Scientist: The target is a lysozyme from Sternorrhyncha: MMRDPSGQRFLTCAAAAVLLLIASWSSTTTTAGRYVSNLNGNCIRCLCYASTLCNMTVGCLRGYCGPYYLYRDYWREAGQLVLPDDDPDRDQAFVDCALNVECAQKVVENYMVKWGRDCNKDGVTDCDDYARIHFNGREDCSAIENTNFWRRYETCRPVNNRGKFN

The starting binder is a nanobody: QVQLVESGGGSVQAGGSLRLSCAASGSIFRLLDMGWYRQAPGKQRELVAAIFRFGGTEYADFVKGRFTISRDNAKNTVYLQMNSLKPEDTAVYYCKAILDDPVNGEVEPEYWGQGTQVTVSS

The two are predicted to dock like this:
Amino acid sequence: MMRDPSGQRFLTCAAAAVLLLIASWSSTTTTAGRYVSNLNGNCIRCLCYASTLCNMTVGCLRGYCGPYYLYRDYWREAGQLVLPDDDPDRDQAFVDCALNVECAQKVVENYMVKWGRDCNKDGVTDCDDYARIHFNGREDCSAIENTNFWRRYETCRPVNNRGKFN
Amino acid sequence: QVQLVESGGGSVQAGGSLRLSCAASGSIFRLLDMGWYRQAPGKQRELVAAIFRFGGTEYADFVKGRFTISRDNAKNTVYLQMNSLKPEDTAVYYCKAILDDPVNGEVEPEYWGQGTQVTVSS
């Protein structure tokens, strides 16, 4: 299994690109867009980092694939996104999408559009909630503070998250 | 910390059936890969069956379709249904849980149950 700290540079570039796209569309797409509250580029970068250190070479292990460590049911529940000209019914379509960082990022974004929610019921849905949903799956908001995933997420996450200050 | 408690062991005649249960403590059960191992006297512990958190399963070759592993996330429990039991299935059966993490090249700490004795008489 390959863990590559160069994923930090990739995460930074991807985060900046996502933020710019969201900002350019805000006036036109707020009513019909795919904007998800607090699911910004920094959040997306930290989900990738928490999952695999955003390692582009991780491959598949025990049914989990790619830098976001996706599994087939996650991909199905996000709408079965595929690479250009691919077929969602093809057996390898999931793997090829999950191994491609851009395709996998869209899977994560679509998953949070559909299943993102305020897990701690404090009136705010933010990246702490998305991290729980990403790790647990859509049905489980349970605490994950005792996992290595959460430790890596916290290393990446900006300190300015509301309500997590202790 | 995950605690595992096995039950369902006992004595049975050859050809009979037993259902082992492994109840897990803690809120992270849905995230665990679970498995059953067995150890006969004087032998090394060996994998019997595993079930991954995404639902995939693996079985040892000696199972030959006689055993079925399953999980119930609502009850935080994994099961091993053992049918067509043979005297060579006599062993202590252990439940194991792993919280998989791809980053370190190592598995999370392994959690083991205390074991439950299965005895199959001729």

How does it sit?

Colleague: It has no reliable placement on the target. All structures and binding outcomes here are computational estimates, not measurements. Numbering runs sequentially along each chain, and each trial is compared with the best design so far, the reference.

Scientist: Would you expect D100T to destabilise the complex?

Colleague: No, it is predicted to stabilise it, and becomes the reference. Thr100, in the binder's CDR3 loop, only grazes target Arg62 and Tyr69, which hardly explains the gain.

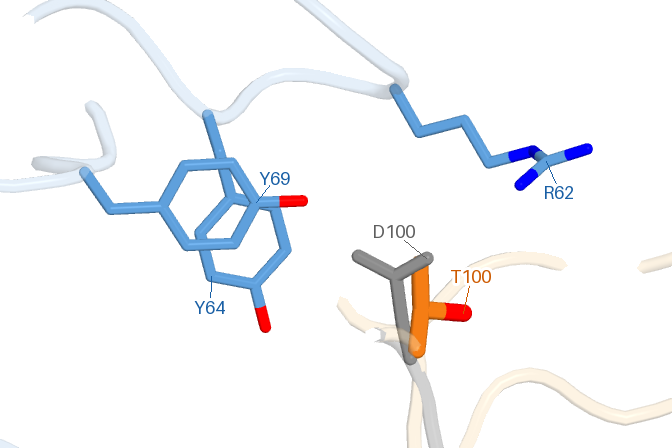
D100T beside target Arg62, Tyr64 and Tyr69, with the old side chain gray, the new orange and target residues blue. Throughout, dashed lines are the polar contacts of just the one model drawn; the description keeps to bonds found in a majority of the models.

Scientist: Characterise the effect of L31I+N104P+P109E.

Colleague: Favourable: predicted binding improves, and all three carry forward. In CDR1, Leu31 rests against target Phe135 and Asn136, while Ile31 keeps only Phe135. CDR3 positions 104 and 109 make no lasting contact before or after. The pose shifts, and no single change can take the credit.

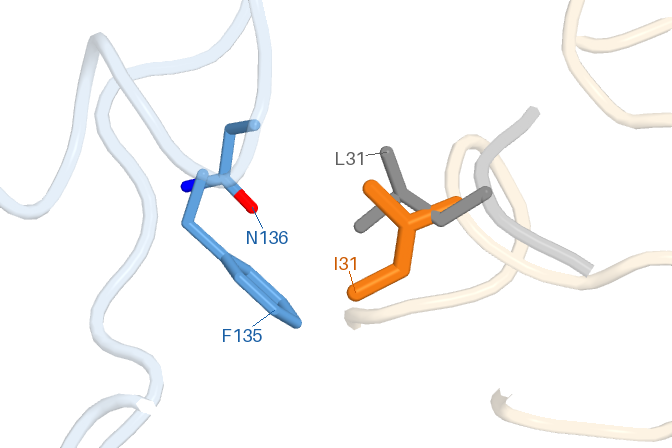
L31I beside target Phe135 and Asn136.

Scientist: Is R30K an improvement?

Colleague: No, predicted binding is about the same, so the reference stays. Arg30 in CDR1 lies against target Asp140. Lysine loses that contact but keeps the positive charge, which may suffice near an acidic residue.

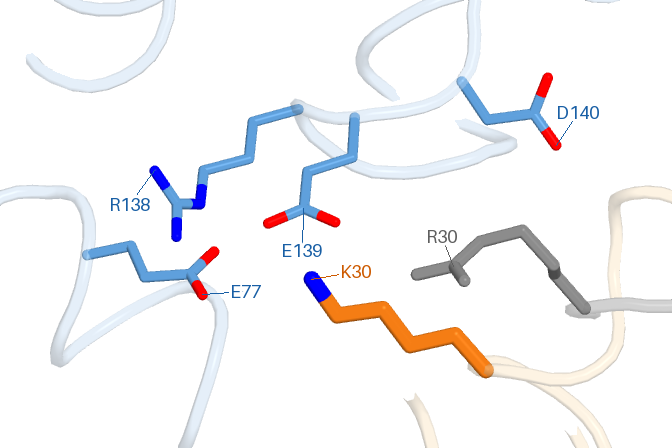
R30K near target Arg138, Glu139 and Asp140.

Scientist: Would P102G bind better or worse than the reference?

Colleague: Worse, as modelled. Pro102 in CDR3 sits against target Tyr69, whereas glycine only brushes Ser51, Thr52 and Tyr69. In this design, nothing seems to compensate for losing the proline ring.

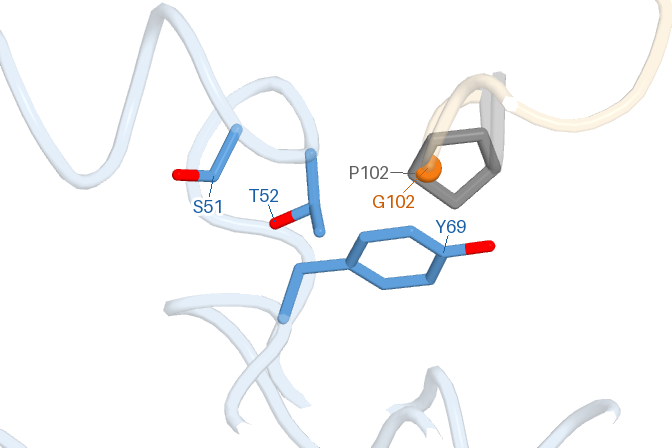
P102G beside target Ser51, Thr52 and Tyr69.

Scientist: What is your best estimate: does R53F strengthen, weaken or preserve binding?

Colleague: It weakens it greatly, by this estimate. Arg53 in CDR2 lies against target Tyr64 and hydrogen-bonds to both that residue and the Phe135 backbone. A phenylalanine side chain cannot form those bonds, perhaps why the variant has no dependable pose.

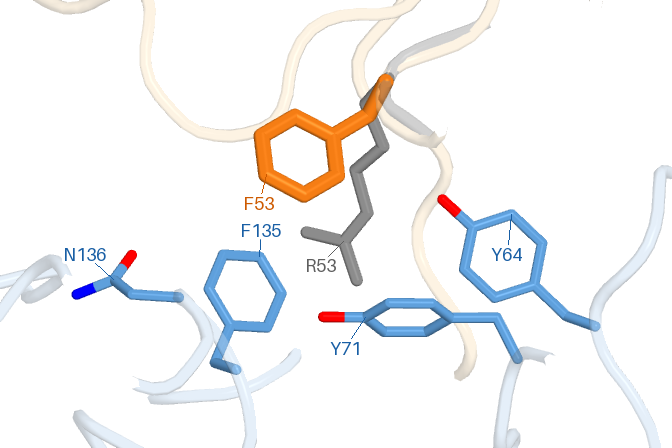
R53F laid onto the earlier pose, beside target Tyr64, Tyr71, Phe135 and Asn136.

Scientist: In what direction, if any, would E108Y move binding?

Colleague: Downward, in the prediction. Glu108 in CDR3 forms a salt bridge with target Arg62, while neutral tyrosine finds no steady partner. The charge pairing appears useful.

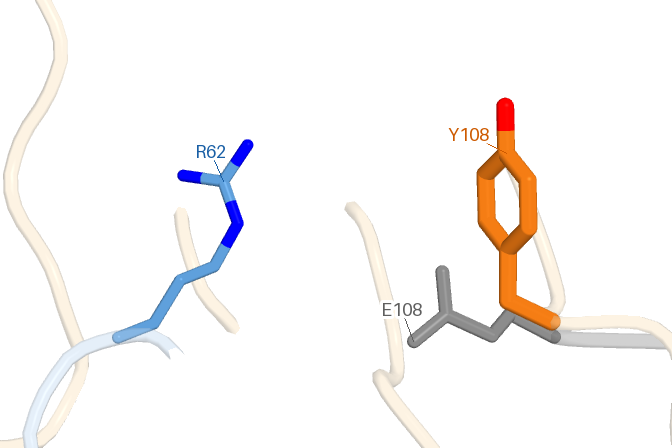
E108Y beside target Arg62.

Scientist: Would you expect R30M to destabilise the complex?

Colleague: Yes, severe destabilisation is predicted. The contact with target Asp140 gives way to an uncertain pose. Methionine is long, like the tolerated lysine, but uncharged, suggesting that length alone is insufficient.

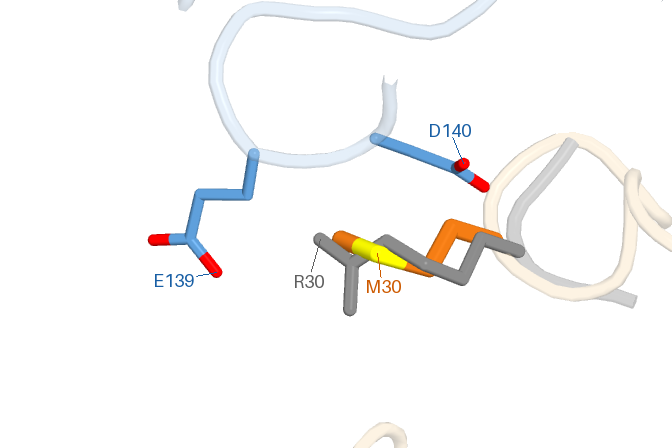
R30M near target Glu139 and Asp140.

Scientist: Characterise the effect of I31W+R53M+E108Q.

Colleague: Very unfavourable: predicted binding suffers badly, and no convincing pose remains. In the reference, binder Ile31 meets target Phe135, Arg53 bonds to target Tyr64 and the Phe135 backbone, and Glu108 pairs with target Arg62. Added bulk, lost hydrogen bonds and lost charge could each contribute.

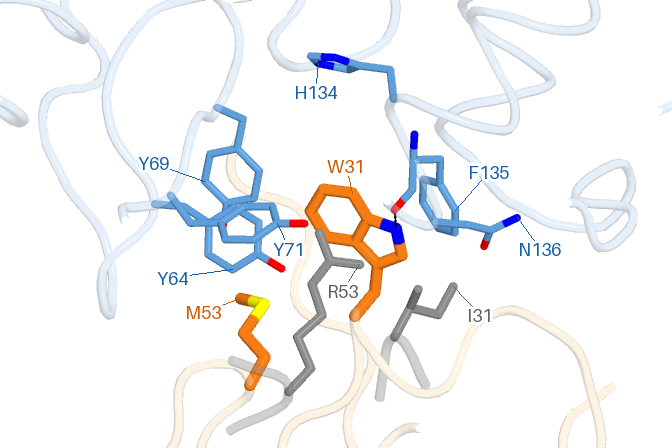
I31W+R53M near target Tyr64, Tyr71, Phe135 and Asn136.

Scientist: Does R30D represent an improvement?

Colleague: No, a large predicted regression, with no trustworthy placement. Aspartate puts a negative charge where arginine meets target Asp140, so repulsion is plausible. Together, the changes tried here point to a preference for positive charge.

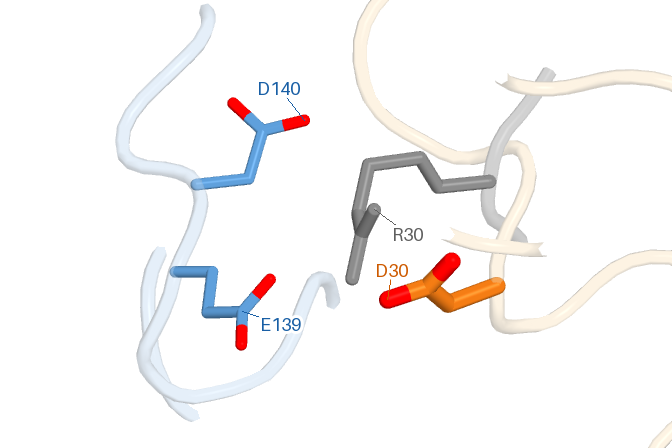
R30D near target Glu139 and Asp140.

Scientist: Would F52I bind better or worse?

Colleague: Far better, as computed, and it becomes the reference. Phe52 in CDR2 has no stable contact, but isoleucine nestles against target Tyr64 and Tyr71. New hydrogen bonds also link binder Arg30 to target Asn136 and the Ala143 backbone, and binder Asp33 to target Tyr64. The smaller, branched side chain may let neighbouring CDR1 seat more closely.

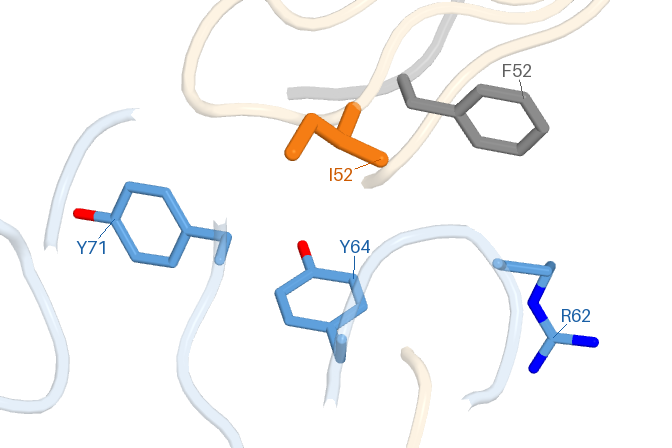
F52I beside target Arg62, Tyr64 and Tyr71.

Scientist: Does L99R strengthen, weaken or preserve binding?

Colleague: It weakens it, by this estimate. Leu99 in CDR3 has no consistent partner, and arginine merely skims target Arg62, Asn146, Thr147 and Asn148. Gains elsewhere include a salt bridge from binder Asp33 to target Arg62. However, binder Ile52 leaves target Tyr71, and binder Thr100 loses hydrogen bonds to target Arg62 and Tyr69. Those losses may outweigh the gains.

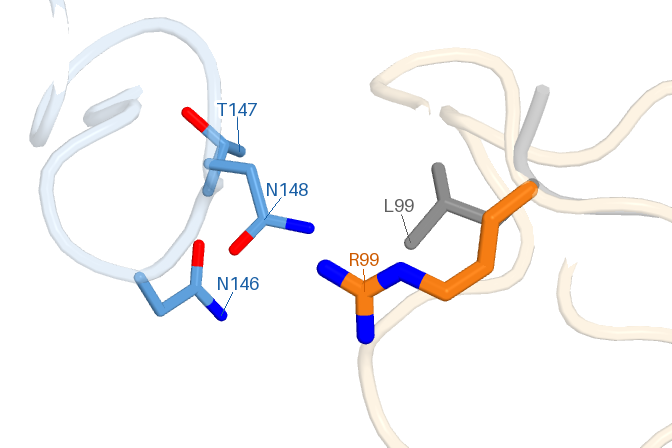
L99R near target Asn146, Thr147 and Asn148.

Scientist: Which way, if any, would D101Y+P102L+E106Q move binding?

Colleague: Sharply downward, as modelled. In CDR3, Asp101 hydrogen-bonds to target Asn148 and pairs with Arg152; tyrosine instead lies against Phe135, Thr147, Asn148 and Phe149. Binder Leu102 gives up target Tyr69 for a faint touch on Asn148, and binder Gln106 loses a salt bridge to target Arg151. Binder Arg30 and Thr100 also lose hydrogen bonds. The new packing apparently cannot replace the polar links, though the changes cannot be judged separately.

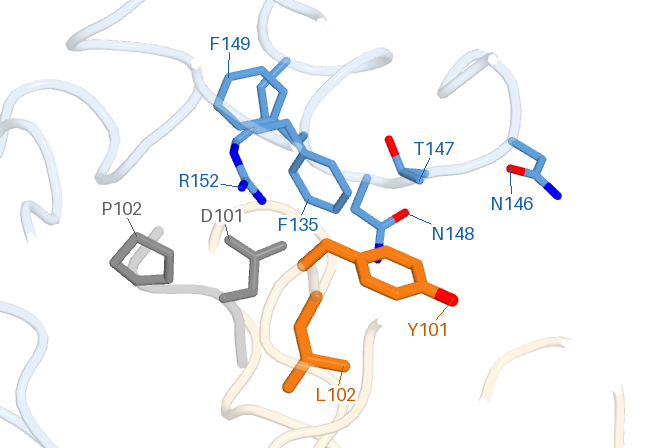
D101Y+P102L near target Phe135, Asn148, Phe149 and Arg152, with the old binder laid onto the new pose.

Scientist: Would you expect F54L to destabilise the complex?

Colleague: Yes, greatly, according to the prediction. Phe54 in CDR2 touches target Tyr64, Tyr71 and Asn136, while leucine misses Tyr64. Links from binder Thr100 to target Tyr69 and binder Glu106 to target Arg151 also disappear. The broad aromatic ring probably spans this patch better.

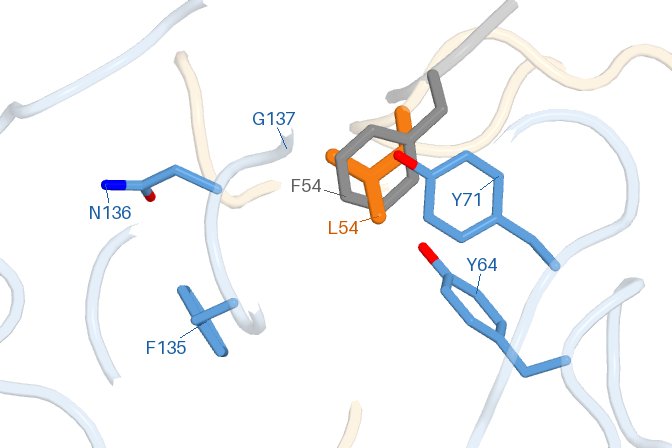
F54L beside target Tyr64, Tyr71 and Asn136.

Scientist: Characterise the effect of I52M.

Colleague: Strongly unfavourable for predicted binding. Methionine loses isoleucine's hold on target Tyr64 and Tyr71, and the binder shifts. Its Arg30 gains a salt bridge to target Glu139 but abandons bonds to Asn136, Asp140 and Ala143. Since methionine and phenylalanine are also hydrophobic, shape seems decisive here.

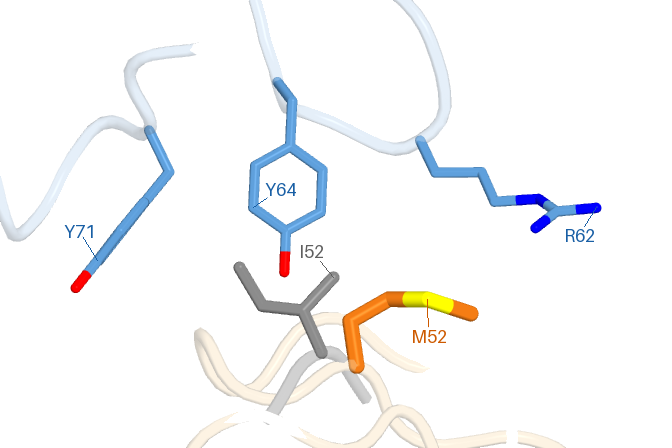
I52M beside target Arg62, Tyr64 and Tyr71.

Scientist: Is P102G an improvement on the present reference?

Colleague: Yes, a predicted improvement, and it carries forward. Proline's contact with target Tyr69 gives way to a hydrogen bond from the glycine backbone to target Arg152. Binder Asp33 and Ile98 gain contacts with target Arg62, and binder Asp101 with target Phe135, although Thr100 and Asp101 lose hydrogen bonds. The same change hurts before F52I is present, so glycine's flexibility may pay only once the interface is seated differently.

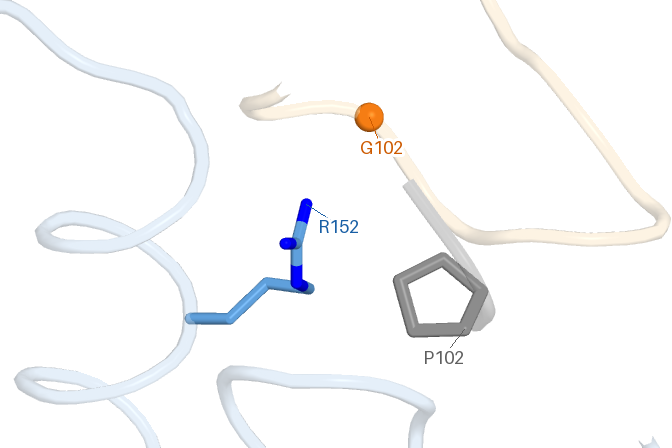
P102G beside target Arg152, with the old binder laid onto the new pose.

Scientist: Would D101R bind better or worse?

Colleague: Far worse, as predicted. Binder Asp101 fits against target Phe135, Thr147 and Asn148, hydrogen-bonding to the Asn148 backbone and, through its own backbone, to Arg152. Arginine instead lies against target Tyr64, Tyr69 and Arg62, whose like charge may repel it. The pose shifts, and despite some new packing, binder Arg30 loses hydrogen bonds and Asp33 its salt bridge.

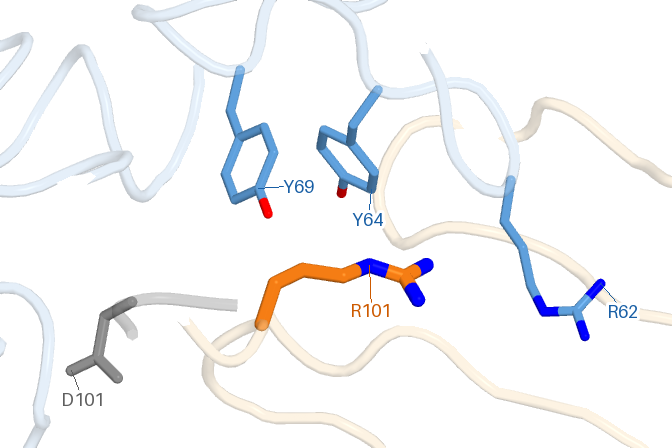
D101R near target Arg62, Tyr64 and Tyr69, with the old binder laid onto the new pose.

Scientist: Your best estimate for I52P: stronger, weaker or preserved binding?

Colleague: Much weaker, by this estimate. Binder Ile52 now contacts target Arg62, Tyr64 and Tyr71, while proline scarcely reaches Arg62. Binder Arg53 loses its packing against target Phe135, and Gly102 its bond to target Arg152. Proline is probably too short and may distort CDR2.

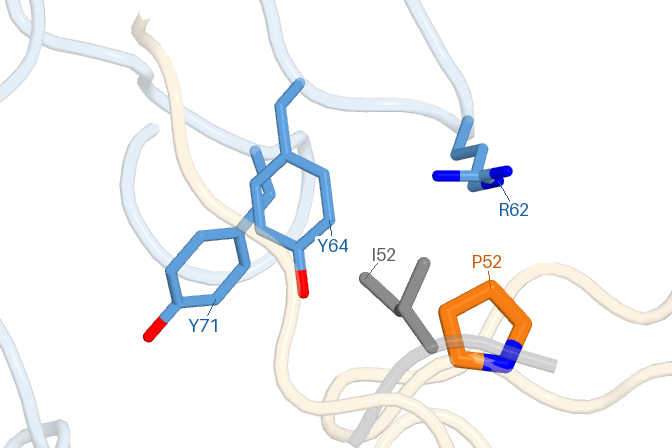
I52P beside target Arg62, Tyr64 and Tyr71.

Scientist: Which design comes out best overall?

Colleague: The one carrying L31I+F52I+D100T+P102G+N104P+P109E: QVQLVESGGGSVQAGGSLRLSCAASGSIFRILDMGWYRQAPGKQRELVAAIIRFGGTEYADFVKGRFTISRDNAKNTVYLQMNSLKPEDTAVYYCKAILTDGVPGEVEEEYWGQGTQVTVSS

Its predicted binding is far better than the start's, and its interface is confidently modelled.

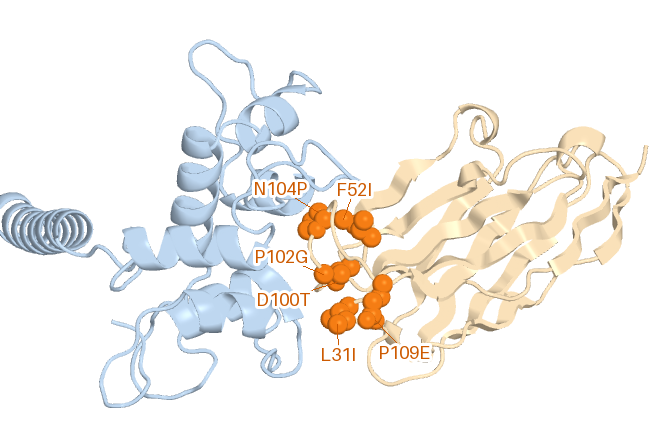
The final complex, with the target pale blue, the binder pale orange and side chains that differ from the start as orange spheres.

Scientist: What does this target want from a binder?

Colleague: The predictions favour a snug hydrophobic centre: branched Ile52 and aromatic Phe54 against target Tyr64 and Tyr71, with binder Ile31 and Arg53 on target Phe135, the arginine also bonding to its backbone.

Around that centre, they favour complementary charges. Binder position 30 prefers a positive side chain near target Asp140, while acidic Glu108 and Asp33 pair with target Arg62, though no trial varies Asp33. In CDR3, small, acidic Asp101 suits the target helix bearing Asn148 and Arg152, and Gly102 helps once Ile52 is present. Binder Ile98, Val103 and Pro104 add packing whose separate value is untested.

The predictions argue against neutral or acidic replacements at binder position 30, arginine at 99 or 101, and phenylalanine, methionine or proline at 52. They also disfavour giving up the hydrogen bonding at 53, the ring at 54 or the negative charge at 108.